Shaping a nanobody against a DUF3562 domain-containing protein

The starting design is a 121-residue nanobody that finds no reliable position on its target, a DUF3562 domain-containing protein from Kibdelosporangium. All structures and binding outcomes here are computed, not measured.

Target sequence: MPHQHTIDELTSQSGTHLAEVQDRLLDRYQNVPADRIQQYTKAEAERLADRPVQAFVPILVERAVRNRLDHDSASR

Starting nanobody: QVQLVESGGGSVQAGGSLRLSCAASGVTLSNAALGWFRQAPGKQREFVAAIDWGDPTSYYADSVKGRFTITRDNAKNTMYLQMDSLKPEDTAVYYCNALDLFNVANAEDYWGQGTQVTVSS

Here is the predicted structure of the unmutated complex.
């Protein structure tokens, strides 16, 4: 089976999970402006839009945004 | 070199339970996402569940939410899929897959050989 076809099906499911990621980030980082969290989430999702296995995109986005926000706090 | 070994498959009657294991090596698990996929005869491979190992957050396909639970054991470098309330529709070969979160841009798809799960009416 073509690898690309399986990825397309996983991509539709990953879109639903990205909303869940953003909700968890908003809950975790209540002292960070919501538009910052949305900006980082969008940026990471766009960076990862062409990944072969899209089911992992929500996990990658959440980890990357957490890493950026935690680094921002440590730099204070 | 990443290596993934699935085990725990078998045959059960509907309503039964199984636990699948995926032992991983060659990857730093605190920087990994691991997942389960399945492929039934004549169908496309589909996502089942995934976990961020280092800061555990789990994701599930809608068809398995509430029945399947993904977990991990740091000491054994092993991910598990606990499958409860099994249905004939869950019959498939189950594969684990891993991605190194540190090297996302250069990450390769790593797949195990699969383990068969058969659920009888």
């Amino acid at each position: 089976m073509p690898h690309q076809h399986t990825i397309d099906e996983l991509t539709s499911q990953s879109g639903t999970h990205l909303a869940e990621v953003q909700d968890r980030l908003l809950d975790r980082y209540q002292n960070v402006p919501a538009d910052r969290i949305q900006q980082y989430t969008k940026a990471e999702a766009e960076r990862l839009a062409d990944r072969p296995v899209q089911a992992f995109v929500p996990i990658l986005v959440e980890r990357a945004v957490r890493n950026r926000l935690d680094h921002d706090s440590a730099s204070r | 070199q990443v290596q993934l070994v699935e085990s725990g498959g078998g045959s059960v009657q509907a309503g039964g339970s199984l636990r699948l294991s995926c032992a991983a090596s060659g990857v730093t698990l605190s920087n990994a996402a691991l997942g389960w996929f399945r492929q039934a005869p004549g169908k496309q491979r589909e996502f089942v569940a995934a976990i961020d190992w280092g800061d555990p957050t789990s994701y599930y396909a809608d068809s398995v939410k509430g029945r399947f639970t993904i977990t991990r054991d740091n000491a054994k470098n092993t991910m598990y899929l606990q499958m409860d309330s099994l249905k004939p529709e869950d019959t498939a070969v189950y594969y684990c897959n891993a991605l190194d979160l540190f090297n996302v841009a250069n990450a390769e798809d790593y797949w195990g050989q699969g383990t068969q799960v058969t659920v009888s009416s």

Numbering is sequential along each chain. Every mutation is in the nanobody, and each mutant is built on and compared with the incumbent, the best design so far.

Does the mutant with D55→N and T57→S in CDR2 and N103→S in CDR3 gain or lose affinity? Neither, as predicted. These mild polar exchanges leave the nanobody without a settled pose, and the start remains the incumbent.

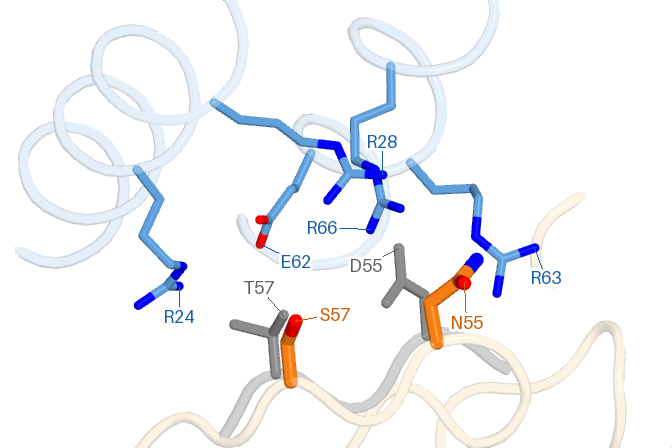
D55→N and T57→S near target R24, R28, E62, R63 and R66, with old side chains gray, new ones orange and target residues blue. Throughout, dashed lines are the polar contacts of just the one model drawn; the text goes by what most predictions agree on, which may be fewer bonds.

Do D55→S in CDR2 and L99→F in CDR3 push affinity up or down? Predicted affinity hardly moves. Removing a charge and adding an aromatic ring yields no dependable interface, so neither is kept.

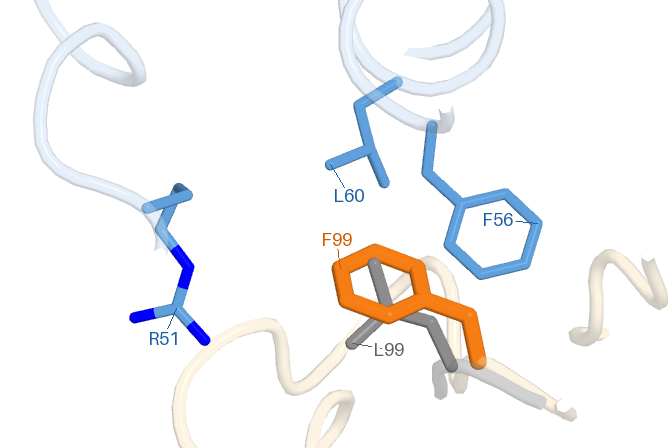
L99→F near target R51, F56 and L60.

Do L34→V in CDR1 and D52→N and Y59→E in CDR2 compromise binding? Yes, predicted binding worsens, and the mutant is dropped. Neither it nor the start docks convincingly, so contacts cannot explain the loss.

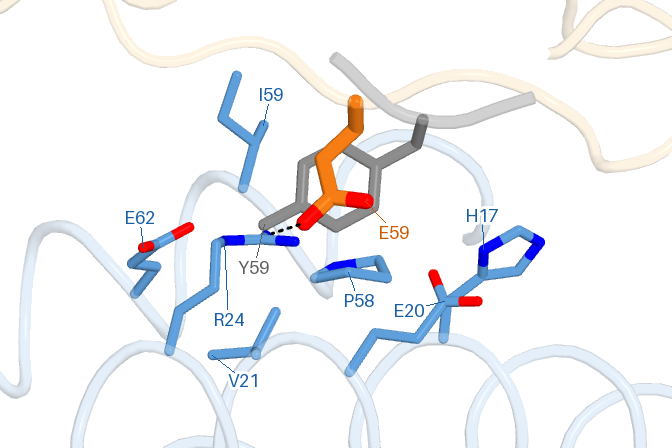
Y59→E near target H17, E20, V21, R24, P58, I59 and E62.

Would you keep L34→I with Y59→W? Either way, computed binding is about the same. An isomer of leucine and a larger ring leave the pose unresolved, and the start stays in place.

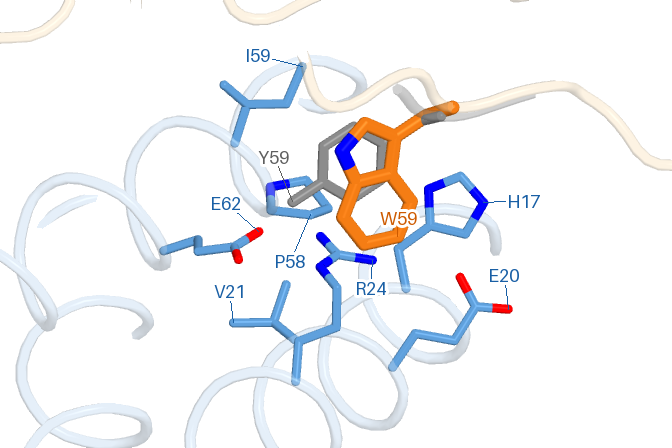
Y59→W near target H17, E20, V21, R24, P58, I59 and E62.

Do T57→S and Y59→L, both in CDR2, leave binding unchanged? No, predicted binding rises sharply, and this mutant becomes the incumbent. A defined pose appears: S57 hydrogen-bonds to target E62, while L59 nestles against target H17, E20, V21, P58 and I59. This largely nonpolar patch plausibly suits a compact aliphatic side chain better than a ring or a charge. T57→S brought no gain in its earlier combination, which points toward the leucine, although neither mutation is tested alone.

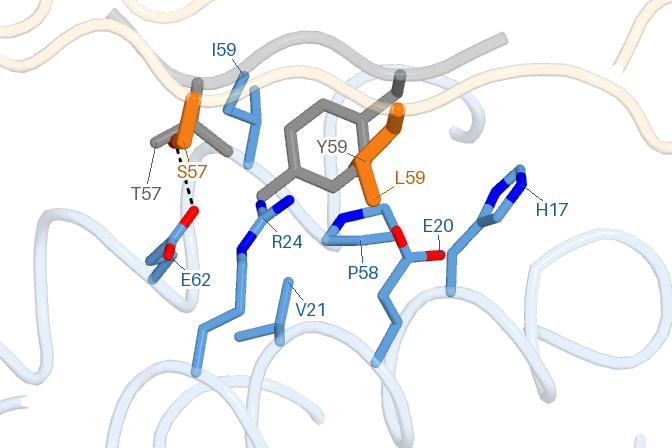
Y59→L and T57→S near target H17, E20, V21, R24, P58, I59 and E62.

Is the binder improved by G35→E in CDR1 and D52→I in CDR2? It appears not: predicted binding falls steeply and the pose dissolves. In the incumbent, D52 rests on target I59 and forms salt bridges with target R63 and R66, which isoleucine cannot do. G35 grazes target F56, so glutamate may also force bulk and charge against that ring.

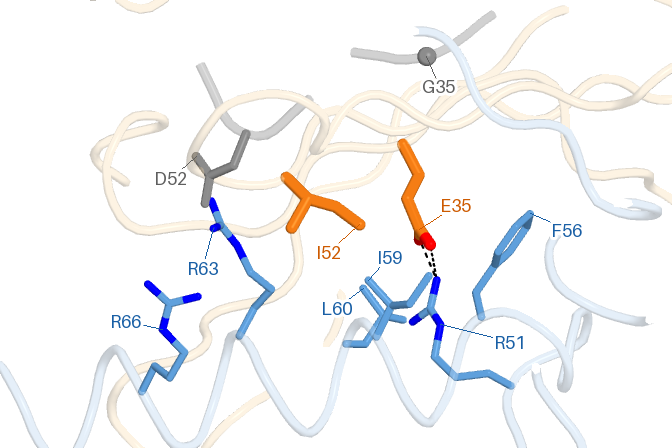
D52→I and G35→E near target R51, F56, I59, L60, R63 and R66.

Is affinity gained or lost with N31→D in CDR1 and S57→M? It is lost, in the prediction, and both are dropped. Position 31 only brushes target R63 with either side chain, so the new charge earns no salt bridge. M57 lies against target R24 and E62 but gives up serine's hydrogen bond to E62, probably a poor trade on so polar a surface.

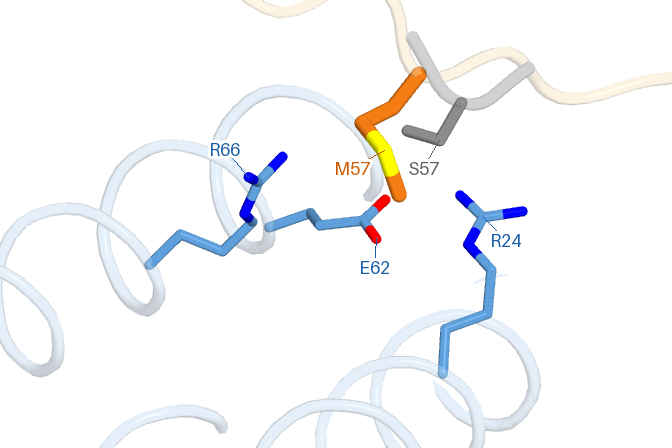
S57→M near target R24, E62 and R66.

Which way do D52→S and S58→L in CDR2 move affinity? Far down, by prediction, with no credible pose remaining. Serine lacks the charge that pairs D52 with target R63 and R66. The incumbent's S58 bonds to target R24 through its backbone, and leucine might disturb that arrangement.

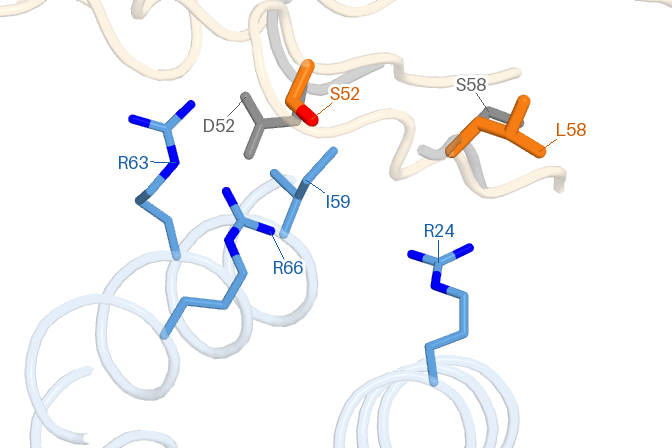
D52→S and S58→L laid onto the incumbent's pose, near target R24, I59, R63 and R66.

Does D52→S compromise binding when paired with G54→S in CDR2? Yes, predicted binding drops, though a pose survives. S52 still touches target I59, and S54 hydrogen-bonds to target R63, which glycine only skims. Both salt bridges from position 52 are gone, however, and one neutral bond apparently cannot replace them. The incumbent stands.

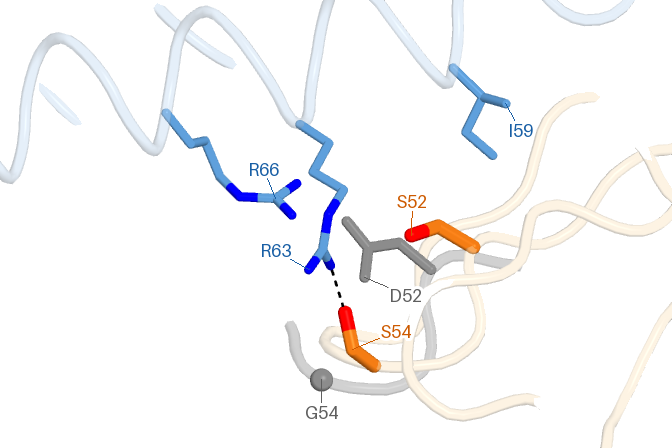
D52→S and G54→S near target I59, R63 and R66.

Would you keep A33→Y in CDR1 with E108→M in CDR3? Drop them; modelled binding suffers. Alanine lightly touches target F56 and I59, whereas tyrosine presses on target I59 and L60 and bonds to the I59 backbone. Yet binder F37, N97 and L99 lose their packing on target V53, F56 and L60, respectively, suggesting that the ring props the surfaces apart. Position 108 has no lasting contact in either form.

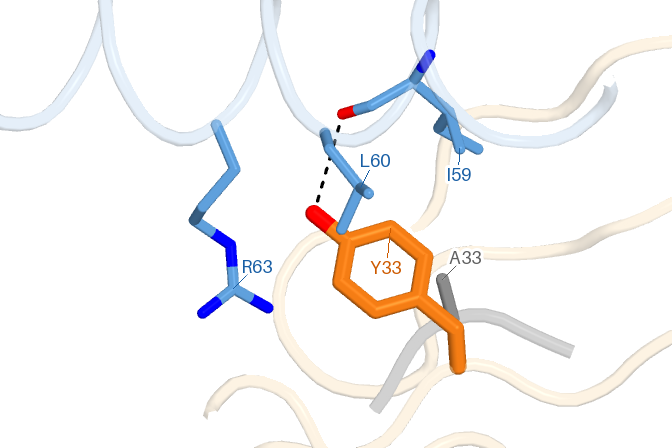
A33→Y near target I59, L60 and R63.

Do D55→N and L99→G leave binding unchanged? No, predicted binding goes up, giving a new incumbent. N55 gives up aspartate's salt bridges with target R28 and R66, but stays against R66 and hydrogen-bonds to it through both side chain and backbone. G99 trades leucine's packing on target L60 for a backbone bond to target R51.

The interface may be reseating: binder N31 gains a backbone bond to target R63, and binder A50 and D52 gain packing on target I59 and R63, while binder L101 and V104 lose theirs on target R63 and R51. The credit belongs to the pair.

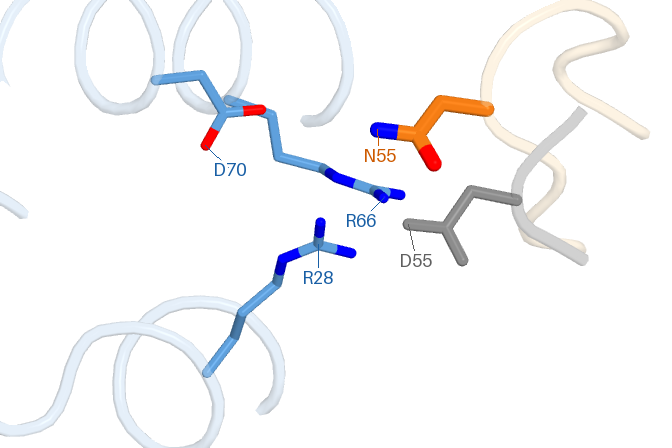
D55→N near target R28, R66 and D70.

Is the binder improved by L34→G in CDR1 and A50→F in CDR2? No, predicted binding is much weaker and the nanobody loses its defined position. A50 fits against target F56 and I59, where phenylalanine probably lacks room. L34 scarcely reaches target F56, but this position usually points into a nanobody's core, so glycine may loosen the fold.

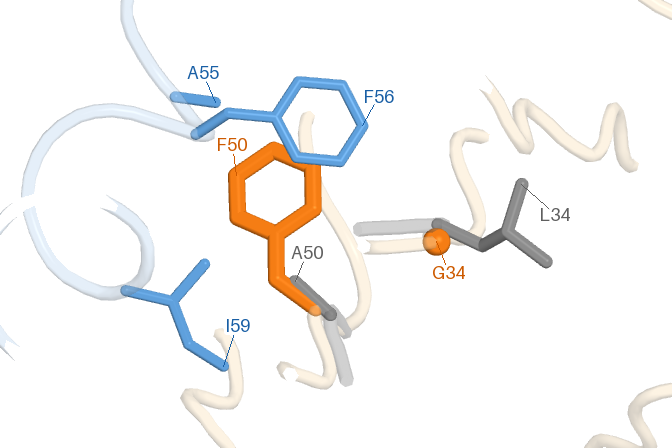
A50→F and L34→G laid onto the incumbent's pose, near target A55, F56 and I59.

Do D100→N, N103→H and D109→Y, all in CDR3, gain or lose affinity? They gain predicted affinity, and all are carried forward. Position 100 surrenders a salt bridge with target R63 for a backbone bond to target R51. Positions 103 and 109 previously had no stable partners; now H103's backbone also bonds to R51, and Y109 lies on target P52, a favorable pairing of ring and proline.

Binder G99 and E108 release target R51, while binder A33 settles on target F56. Target R63 now bonds to the binder's S30 backbone and N31 side chain instead of the N31 backbone. The gain may reflect this whole rearrangement.

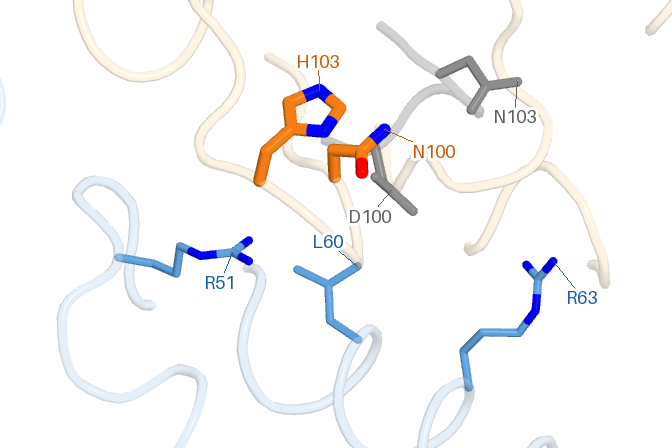
D100→N and N103→H near target R51, L60 and R63.

Do S58→T in CDR2 and N97→F in CDR3 push affinity up or down? Sharply down, the prediction says, so both are discarded. T58 retains the backbone bond to target R24, and F97 extends asparagine's contact with target F56 to V53. But binder A33, A50 and L59 lose packing on target L60, I59 and E20, respectively. The added ring may act as a wedge.

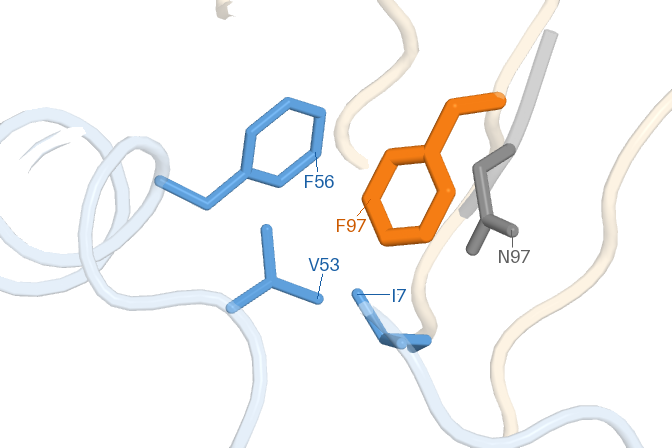
N97→F near target I7, V53 and F56.

Do G35→D and the CDR3 mutation F102→R compromise binding? Yes, predicted binding collapses along with the pose. G35 sits at the edge of target F56, and F102 just reaches target R51. An acid beside a hydrophobic ring and an arginine beside another arginine could each be costly. Both mutants with an acid at 35 fare badly, though each carries a second mutation.

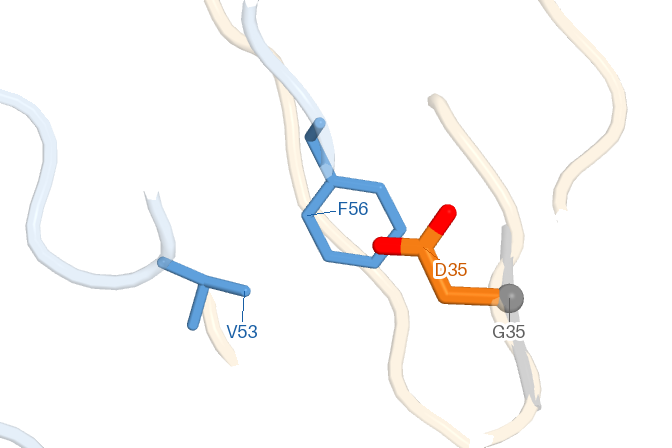
G35→D laid onto the incumbent's pose, near target V53 and F56.

Would you keep I51→Y, D52→L and L59→R in CDR2? Drop them; predicted binding suffers greatly. Position 51 makes only glancing contact with target I59 either way. L52 preserves packing on target I59 and R63 but forfeits the R63 salt bridge. R59 pairs with target E20 and bonds to the target H17 backbone, yet loses target V21 and brings positive charge near target R24.

Binder S30 and N31 lose their existing bonds to target R63, though N31 gains one through its backbone. Binder Y60 releases target H17, and binder D62 approaches the like-charged target E20. The new bonds apparently cannot offset this disruption.

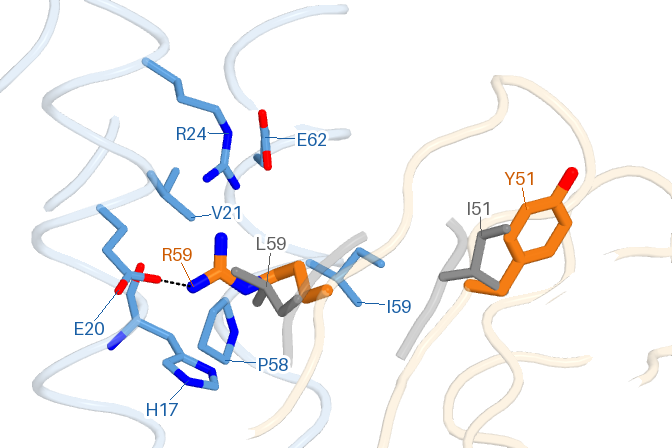
L59→R and I51→Y near target H17, E20, V21, R24, P58, I59 and E62.

The best design carries D55→N, T57→S, Y59→L, L99→G, D100→N, N103→H and D109→Y. It has a confidently modelled interface and is predicted to bind far better than the start.

Final nanobody: QVQLVESGGGSVQAGGSLRLSCAASGVTLSNAALGWFRQAPGKQREFVAAIDWGNPSSLYADSVKGRFTITRDNAKNTMYLQMDSLKPEDTAVYYCNAGNLFHVANAEYYWGQGTQVTVSS

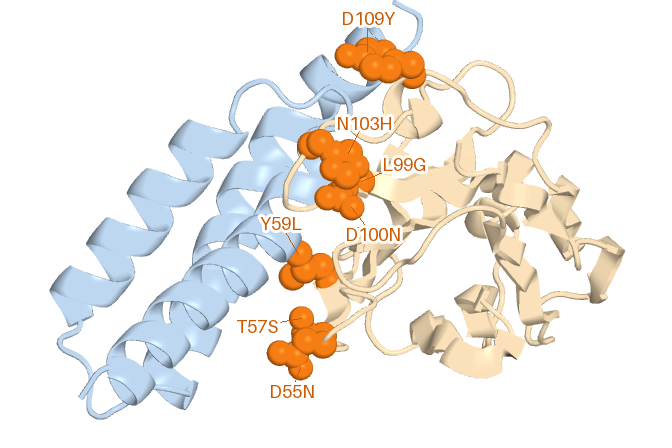
The whole final complex, with the target pale blue, the binder pale orange and side chains that differ from the start as orange spheres.

The predictions favor close coverage of the target's hydrophobic surface around V53, A55, F56, P58, I59 and L60. On the binder, that means a compact aliphatic L59, the framework aromatics F37 and F47, and modest side chains at A33, G35, A50 and N97. Around this surface they favor an acid at binder 52 for target R63, small polar residues at binder 55 and 57 for target R66 and E62, and binder K65 for target E20. CDR3 does best offering backbone bonds to target R51 and a ring at 109 to target P52.

Since mutations always come in groups, these preferences are inferences. The predictions argue against removing the charge at binder 52, placing charge at 35 or 59, and crowding 33, 50 or 97 with aromatics, which can gain local contacts while others are lost across the interface.